# Substitutions in a minibinder against 8-oxo-dGTP diphosphatase

The target is 8-oxo-dGTP diphosphatase from Gammaproteobacteria.

Target sequence: MLEVSKAIIYHRNDYLLQLRDHTPGIVYAGVWSFFGGAIEAGETPWQALQRELTEELEWQPDTGVYLYDWVNPEHPCRIHFFTVPFTGERSALVLHEGQDLGWFNLDEVAHHSQMAPHVMQHLKCAHNHLSDSEISLTADVSLR

Starting binder sequence: QTAREIRIKGLKDQINILEEDLADLAALIAAGGPEVELYKEQYEFTKAQKKYAEKFLKEAEAEQ

Folding the sequences together gives this model.
């Protein structure tokens, strides 16, 4: 099965997404989706993701946390999802692939008509993971 | 947290979200309306995603 790494890149309450090119025959052409790409021979999922983000954005992430693996039932490939904190200046990103990049909060994604399928579902999982980590570090969880 | 523990928790969180989505879609299907066939299609995709997540969770839990 083809293996792919995808980054759920976050900064504050926003998530970074790519508007994919209009390429005939590709799935999700012309809709917003995650940055990332195929894992090459000899790469870990994290190494592949770092390479893809450097190529696509001219940005090399310092850290990332493996979230889970996932299979798209309609287009079988195994996708390794990472949460990746954005560091630096948003204006310093240089887009090399796709039509555009954009920062979206969860409400914007929920009401956006041009999101790829499953984007909101993965963002909910990432948000829960990130929120639980903050709560565990800062407060008694009984108040939730 | 180990990488394994994070993956297990992430898969459990994924399954919980998918179950909420299935319940919401079931309610929309039961209510009917002009988009009911779209909701049924989304229901089947969400169910298939949950099956994969459950498979991966079982594998992750067995890796000890």

All structures and changes in binding described here are predictions, and none has been measured.

## Step 1: F56M

F56, on the binder's second helix, lies across the target's strand residues D69, W70 and V71. F56M is a predicted loss for binding. The variant cannot be placed reliably on the target. Methionine is hydrophobic too, but its flexible chain probably covers the strand less well than a flat ring. The starting design remains the baseline.

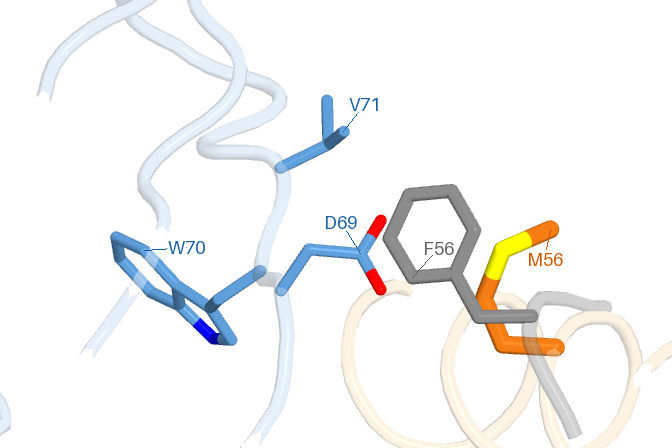
F56M beside target D69, W70 and V71, with the old side chain in gray, the new one in orange and target residues in blue. The close-ups each come from a single predicted structure, whose polar contacts are dashed; only those that persist from model to model count as bonds in the text.

## Step 2: I17M/Y52R

I17, on the binder's first helix, rests against target K124 and C125, while Y52, on the second, meets target V71 and P73. The pair is flagged as probably much looser than the baseline and is dropped. No dependable binding pose emerges. Replacing a ring with a charged chain beside valine and proline could be costly, but the step cannot separate that from the effect of M17.

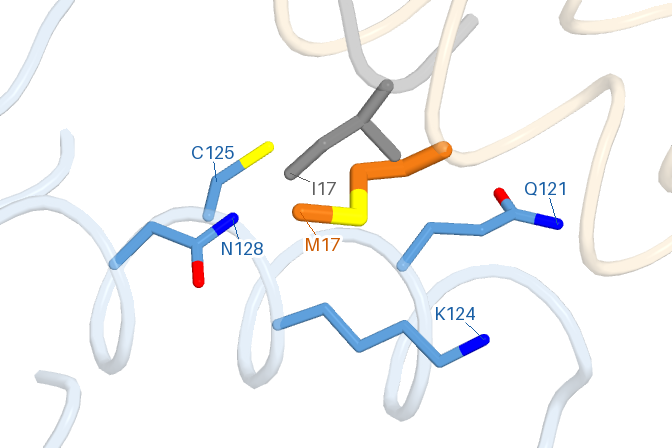
I17M with target Q121, K124, C125 and N128.

## Step 3: Q14G/L18A

On the binder's first helix, Q14 contacts target Y68 and C125, and L18 grazes target Q121. With Q14G/L18A, affinity will probably fall sharply, so neither is kept. The model finds no convincing complex. Both substitutions remove bulk facing the target, and glycine also tends to destabilize helices, so either or both could be responsible.

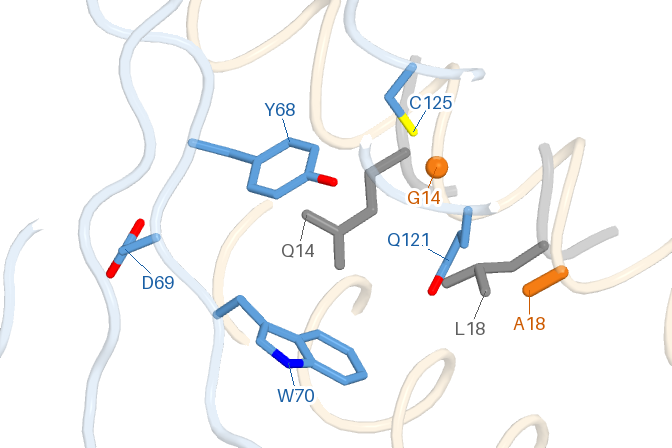
Q14G/L18A with target Y68, D69, W70, Q121 and C125.

## Step 4: F56H

The binder's F56 covers target D69, W70 and V71. F56H is a large predicted loss, and phenylalanine stays. Again the binder's placement is uncertain. Histidine keeps a ring, but a smaller and more polar one. Together with F56M, this suggests the site needs both a broad, flat shape and a nonpolar surface.

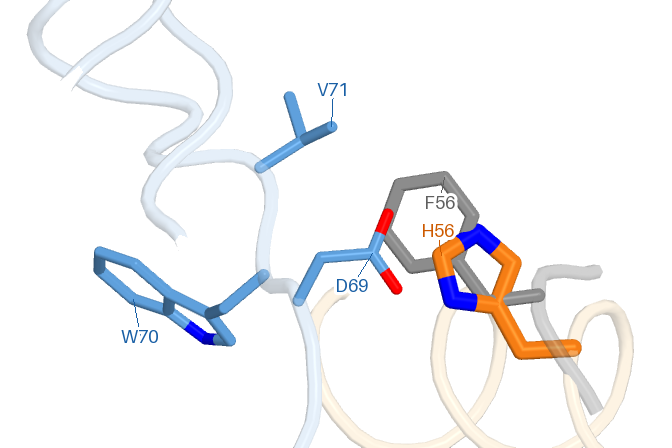
F56H with target D69, W70 and V71.

## Step 5: Q14L

The binder's Q14 sits between Y68 on a target strand and C125 on a target helix. Q14L is flagged as probably tighter and becomes the baseline. Leucine touches the same residues. Elsewhere, binder R7 gains contact with target Y68, while binder K9 and I17 lose close contact with target D132 and C125, respectively. The likely benefit is that a nonpolar side chain suits an aromatic ring and a cysteine better than an amide, which is costly to shield from water.

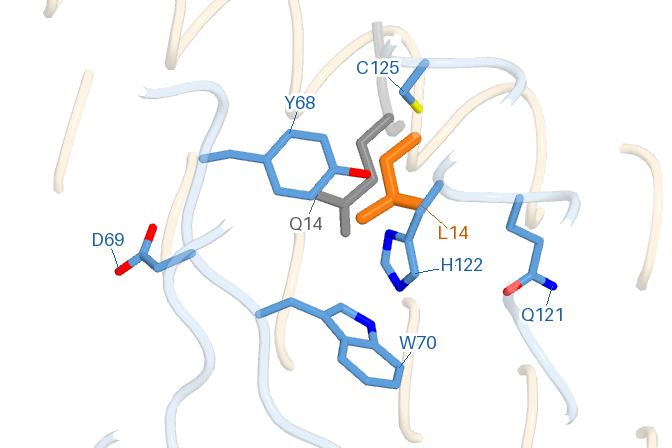
Q14L with target Y68, D69, W70, Q121, H122 and C125.

## Step 6: L18Y

A helical turn further along, the binder's L18 only brushes target Q121. With L18Y, affinity will probably increase, and the baseline now carries Q14L/L18Y. The tyrosine lies against Q121 and hydrogen-bonds to target W70, and binder Y52 regains contact with target P73. The longer side chain seems to bridge the target's helix and strand, with a hydroxyl supplying a bond that leucine's side chain cannot make.

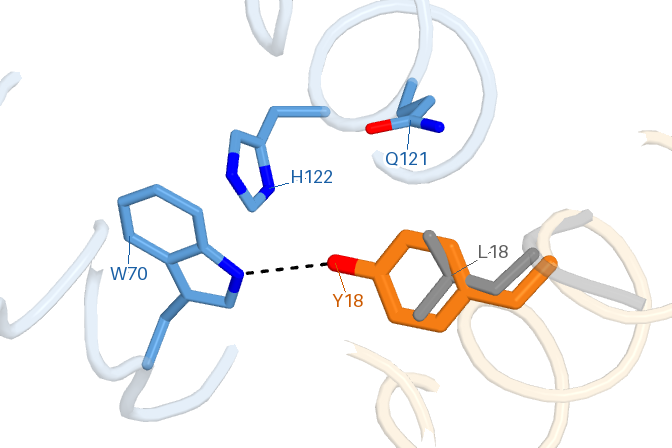
L18Y with target W70, Q121 and H122.

## Step 7: G10N/Q49S

G10, on the binder's first helix, makes only glancing contact with target Y68 and C125. Q49, on the second, touches target P73. G10N/Q49S is a predicted gain, and both join the baseline.

N10 fits against target L67, Y68 and H129 and hydrogen-bonds to H129, while S49 meets target W70. Binder F45 adds contacts with target W70 and P117, and binder I17 returns to target C125. Binder I6 and L14 lose contact with target H129 and C125, respectively. Asparagine may fill space that glycine left empty, and serine may let the second helix settle closer, but neither can be credited alone.

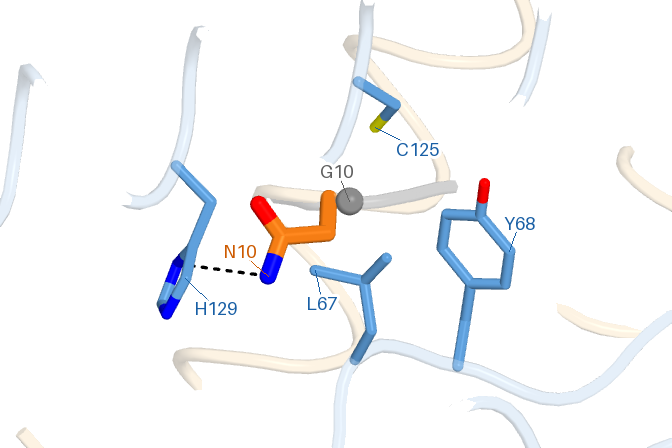
G10N with target L67, Y68, C125 and H129.

## Step 8: A53D

A53, on the binder's second helix, has no consistent contact with the target. A53D is flagged as probably looser than the baseline and is set aside. The aspartate forms a salt bridge with target K124, but the binder adopts a different pose. The new ion pair apparently does not make up for leaving the previous arrangement.

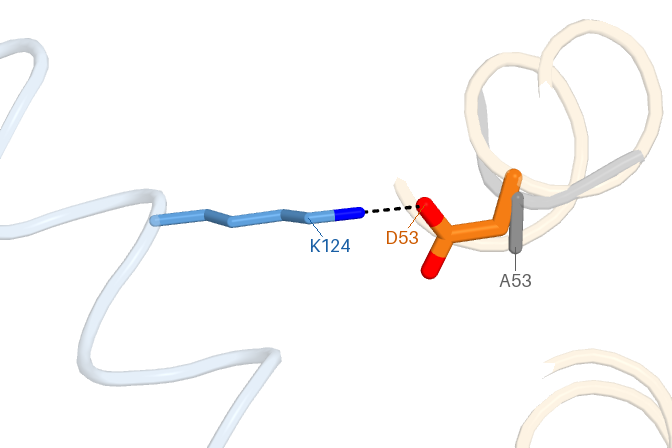
A53D with target K124, with the old binder superimposed on the new pose.

## Step 9: I17M

The binder's I17 now rests on target Q121, K124 and C125. With I17M alone, affinity will probably decrease, so isoleucine stays. Methionine keeps only the C125 contact. Binder N10 trades its hydrogen bond to target H129 for one to the backbone of target L67, and binder D13 ends up near the like charge of target D132. A compact, branched side chain appears to fit this helical surface better. M17 may therefore have contributed to the loss in step 2, although the baseline was different then.

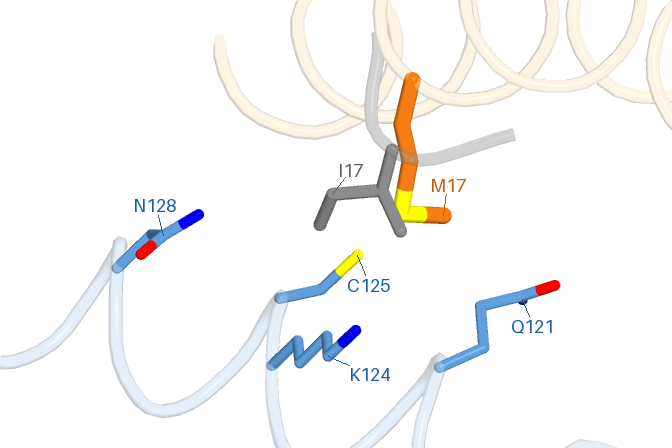
I17M with target Q121, K124, C125 and N128.

## Step 10: I17D

The binder's I17 offers a nonpolar surface to target Q121, K124 and C125. I17D is a large predicted loss and is discarded. No reliable pose is found. Although K124 might seem to invite an acid, the position probably needs hydrophobic coverage of the cysteine and the lysine's carbon chain, which a short carboxylate cannot provide.

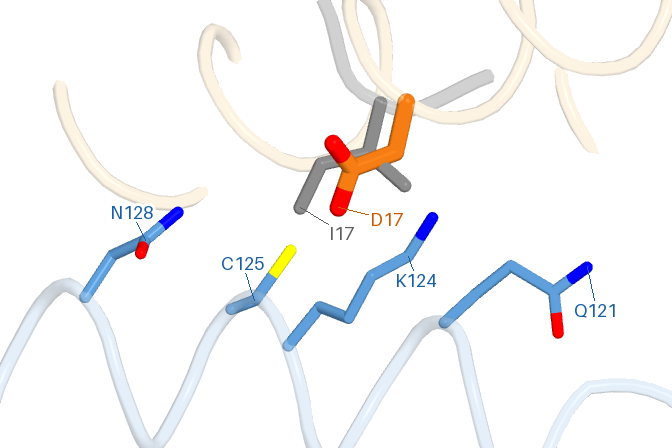
I17D with target Q121, K124, C125 and N128.

## Step 11: D13N

D13, on the binder's first helix, touches target C125 and hydrogen-bonds to target N128. D13N is flagged as probably indistinguishable from the baseline and is not adopted. Asparagine preserves both interactions, and binder L14 regains contact with C125. The negative charge seems dispensable when size and hydrogen bonding are retained.

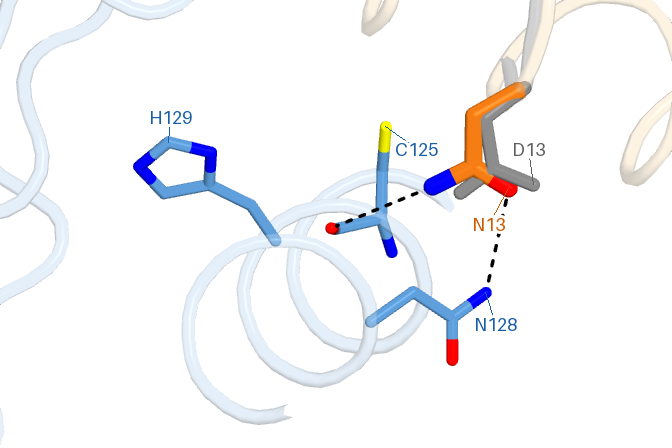
D13N with target C125, N128 and H129.

## Step 12: I6R

Early in the binder's first helix, I6 skims target Y66, L67 and H129. With I6R, affinity will probably stay put, and the baseline is unchanged. Arginine reaches target V65 and H129 and hydrogen-bonds to the backbone of Y66. Meanwhile, binder N10 leaves H129 and bonds to the backbone of L67. The gains and losses may cancel, or contacts at this edge may simply matter little.

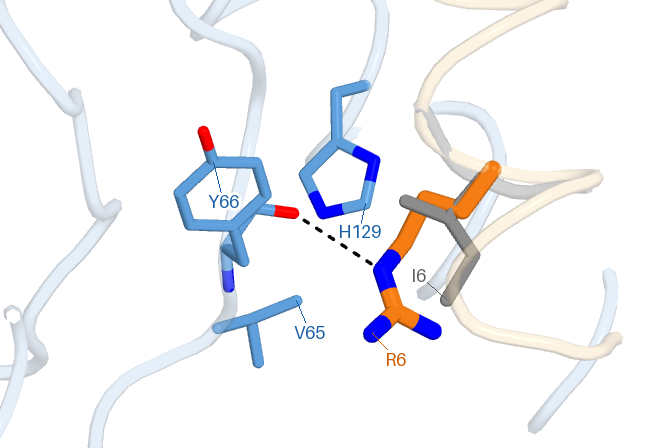
I6R with target V65, Y66 and H129.

## Step 13: N10I

The binder's N10 contacts target L67, Y68 and H129, with a hydrogen bond to the histidine. N10I is predicted to be binding-neutral, so asparagine stays. Isoleucine touches the same residues without that bond. Binder D13 bonds to H129 instead, and binder R7 moves away from target Y68, D69 and R78, losing both a salt bridge and a like-charge encounter. Filling the space at position 10 may matter more than polarity.

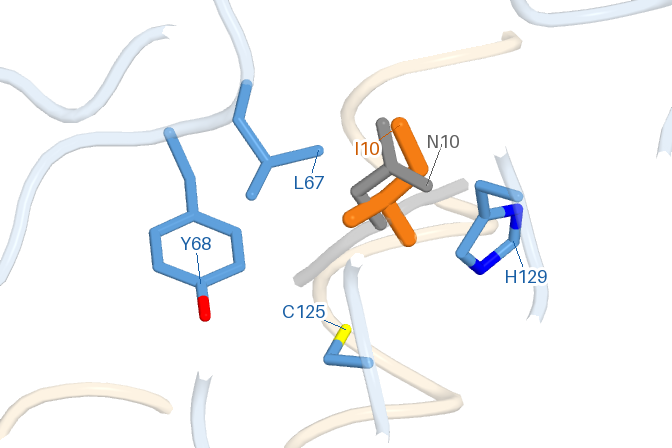
N10I with target L67, Y68, C125 and H129.

## Step 14: L14Q

In the current baseline, binder L14 lies against target Y68 and H122. The reversion L14Q is flagged as probably looser, and leucine is retained. Glutamine contacts Y68 and C125 but not H122. Binder R7 loses contact with Y68, and binder N10 swaps its bond to target H129 for one to the backbone of target L67. This mirrors step 5 and supports a preference for a hydrophobic residue here.

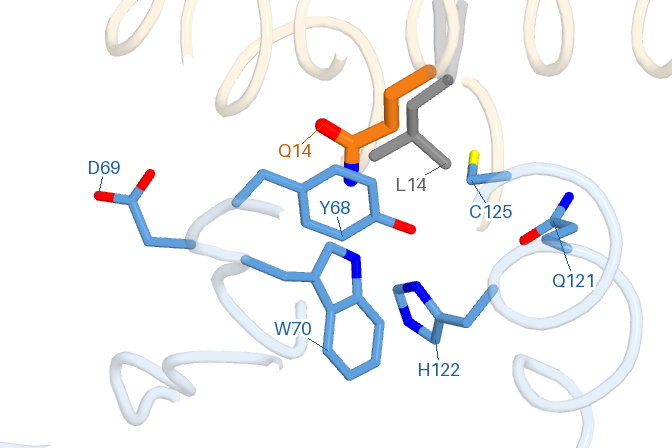
L14Q with target Y68, D69, W70, Q121, H122 and C125.

## Step 15: D21H/F56Y

D21, on the binder's first helix, hydrogen-bonds to target Q121 and forms a salt bridge with target K124. Binder F56 covers target D69, W70, V71 and R78. With D21H/F56Y, affinity will probably drop steeply, and neither is carried forward.

H21 loses both polar interactions and hardly reaches Q121. Y56 stays on the strand but loses R78. Binder R7 also gives up its salt bridge to D69, and binder F45 leaves W70. The loss of D21's interactions is a plausible cause, but the added hydroxyl at position 56 could also contribute.

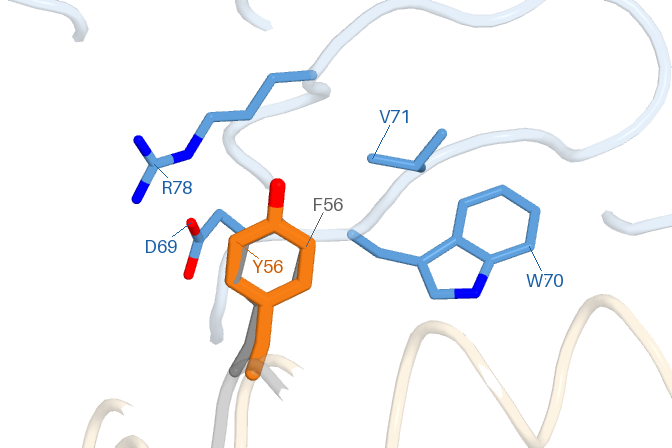
F56Y with target D69, W70, V71 and R78.

## Step 16: Y18E

The binder's Y18 hydrogen-bonds to target W70 and leans on target Q121. Y18E is a predicted loss, so tyrosine remains. Glutamate contacts and hydrogen-bonds to Q121, but does not reach W70. Binder S49 picks up a bond to W70, while binder T46 loses its bond to Q121. Since both leucine and glutamate fare worse, tyrosine's combination of reach, ring and hydroxyl is probably what suits this site.

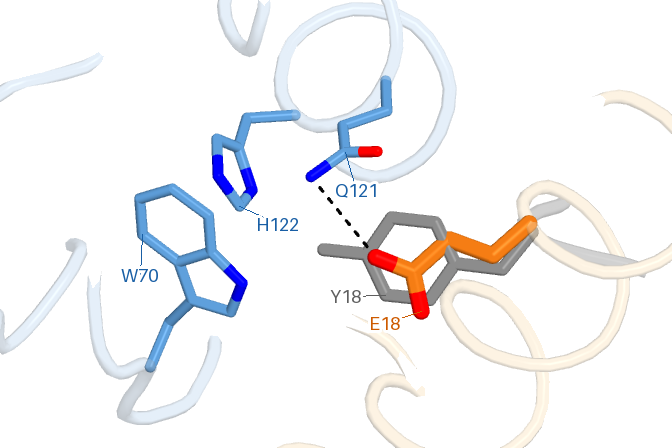
Y18E with target W70, Q121 and H122.

## Step 17: D13L/A48L

Binder D13 touches target C125 and bonds to target N128, while A48, on the second helix, sits against target P73. The pair is flagged as probably much looser than the baseline and is dropped. The leucines keep these neighbors, but the hydrogen bond to N128 disappears, as do those from binder N10 to target H129 and from binder T46 to target Q121. Lost polar interactions, crowding near P73 or both could account for the result.

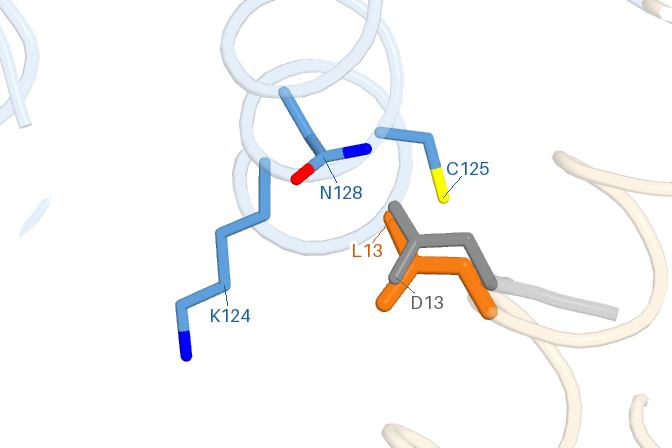
D13L with target K124, C125 and N128.

## Step 18: Q1M

Q1, at the binder's N-terminus, makes no lasting contact with the target. With Q1M, affinity will probably stay the same, and the substitution is not kept. Methionine makes no lasting contact either, consistent with a position outside the interface.

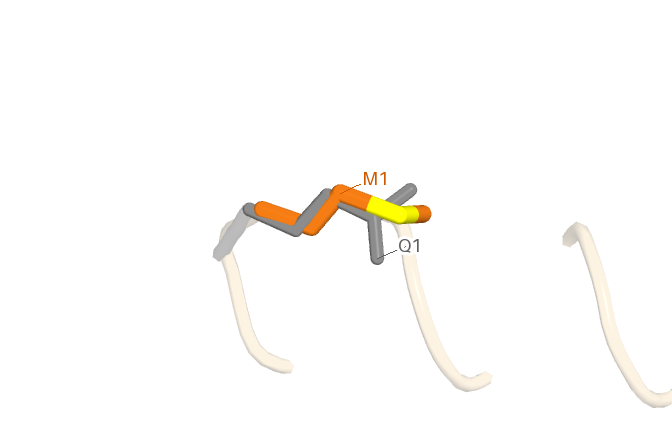
Q1M, with no target residue close enough to be drawn.

## The resulting design

The best design is the baseline established in step 7, carrying G10N/Q14L/L18Y/Q49S. It has a confidently modelled interface and is predicted to bind far better than the starting design.

Final binder sequence: QTAREIRIKNLKDLINIYEEDLADLAALIAAGGPEVELYKEQYEFTKASKKYAEKFLKEAEAEQ

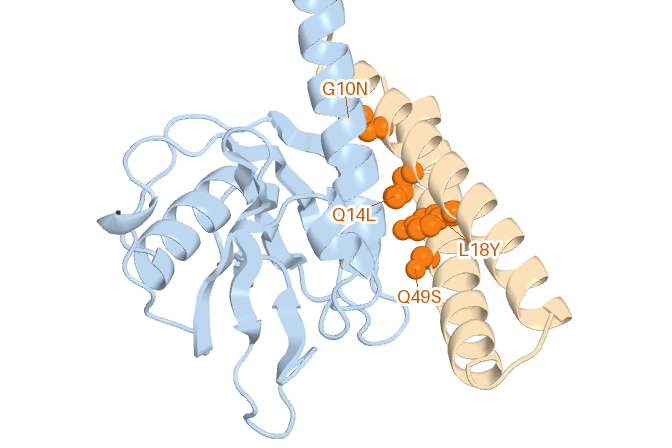
The final complex, with the target in pale blue, the binder in pale orange and the side chains that differ from the start as orange spheres.

## What this target wants from a binder

The predictions favor a pair of helices covering the target's Y66–V71 strand, the P73 loop and the helical face from Q121 to H129. The best-supported binder choices are leucine at 14 against target Y68 and H122, isoleucine at 17 against target Q121, K124 and C125, tyrosine at 18 bridging target W70 and Q121, and phenylalanine at 56 over target D69–V71.

Around these, binder position 10 accepts asparagine or isoleucine, position 13 accepts aspartate or asparagine, and positions 1 and 6 tolerate the substitutions tried. Binder D21, A48, S49 and Y52 are sensible to retain, though each was changed only alongside another residue. Binder R7 and F45 contact the target extensively but remain untested.

The predictions disfavor glutamine at binder position 14, methionine at 17 or 56, histidine at 56, and acids at 17, 18 or 53. A new salt bridge or hydrogen bond is not enough to improve predicted binding, and it appears to be a poor trade when it costs nonpolar fit or shifts the pose.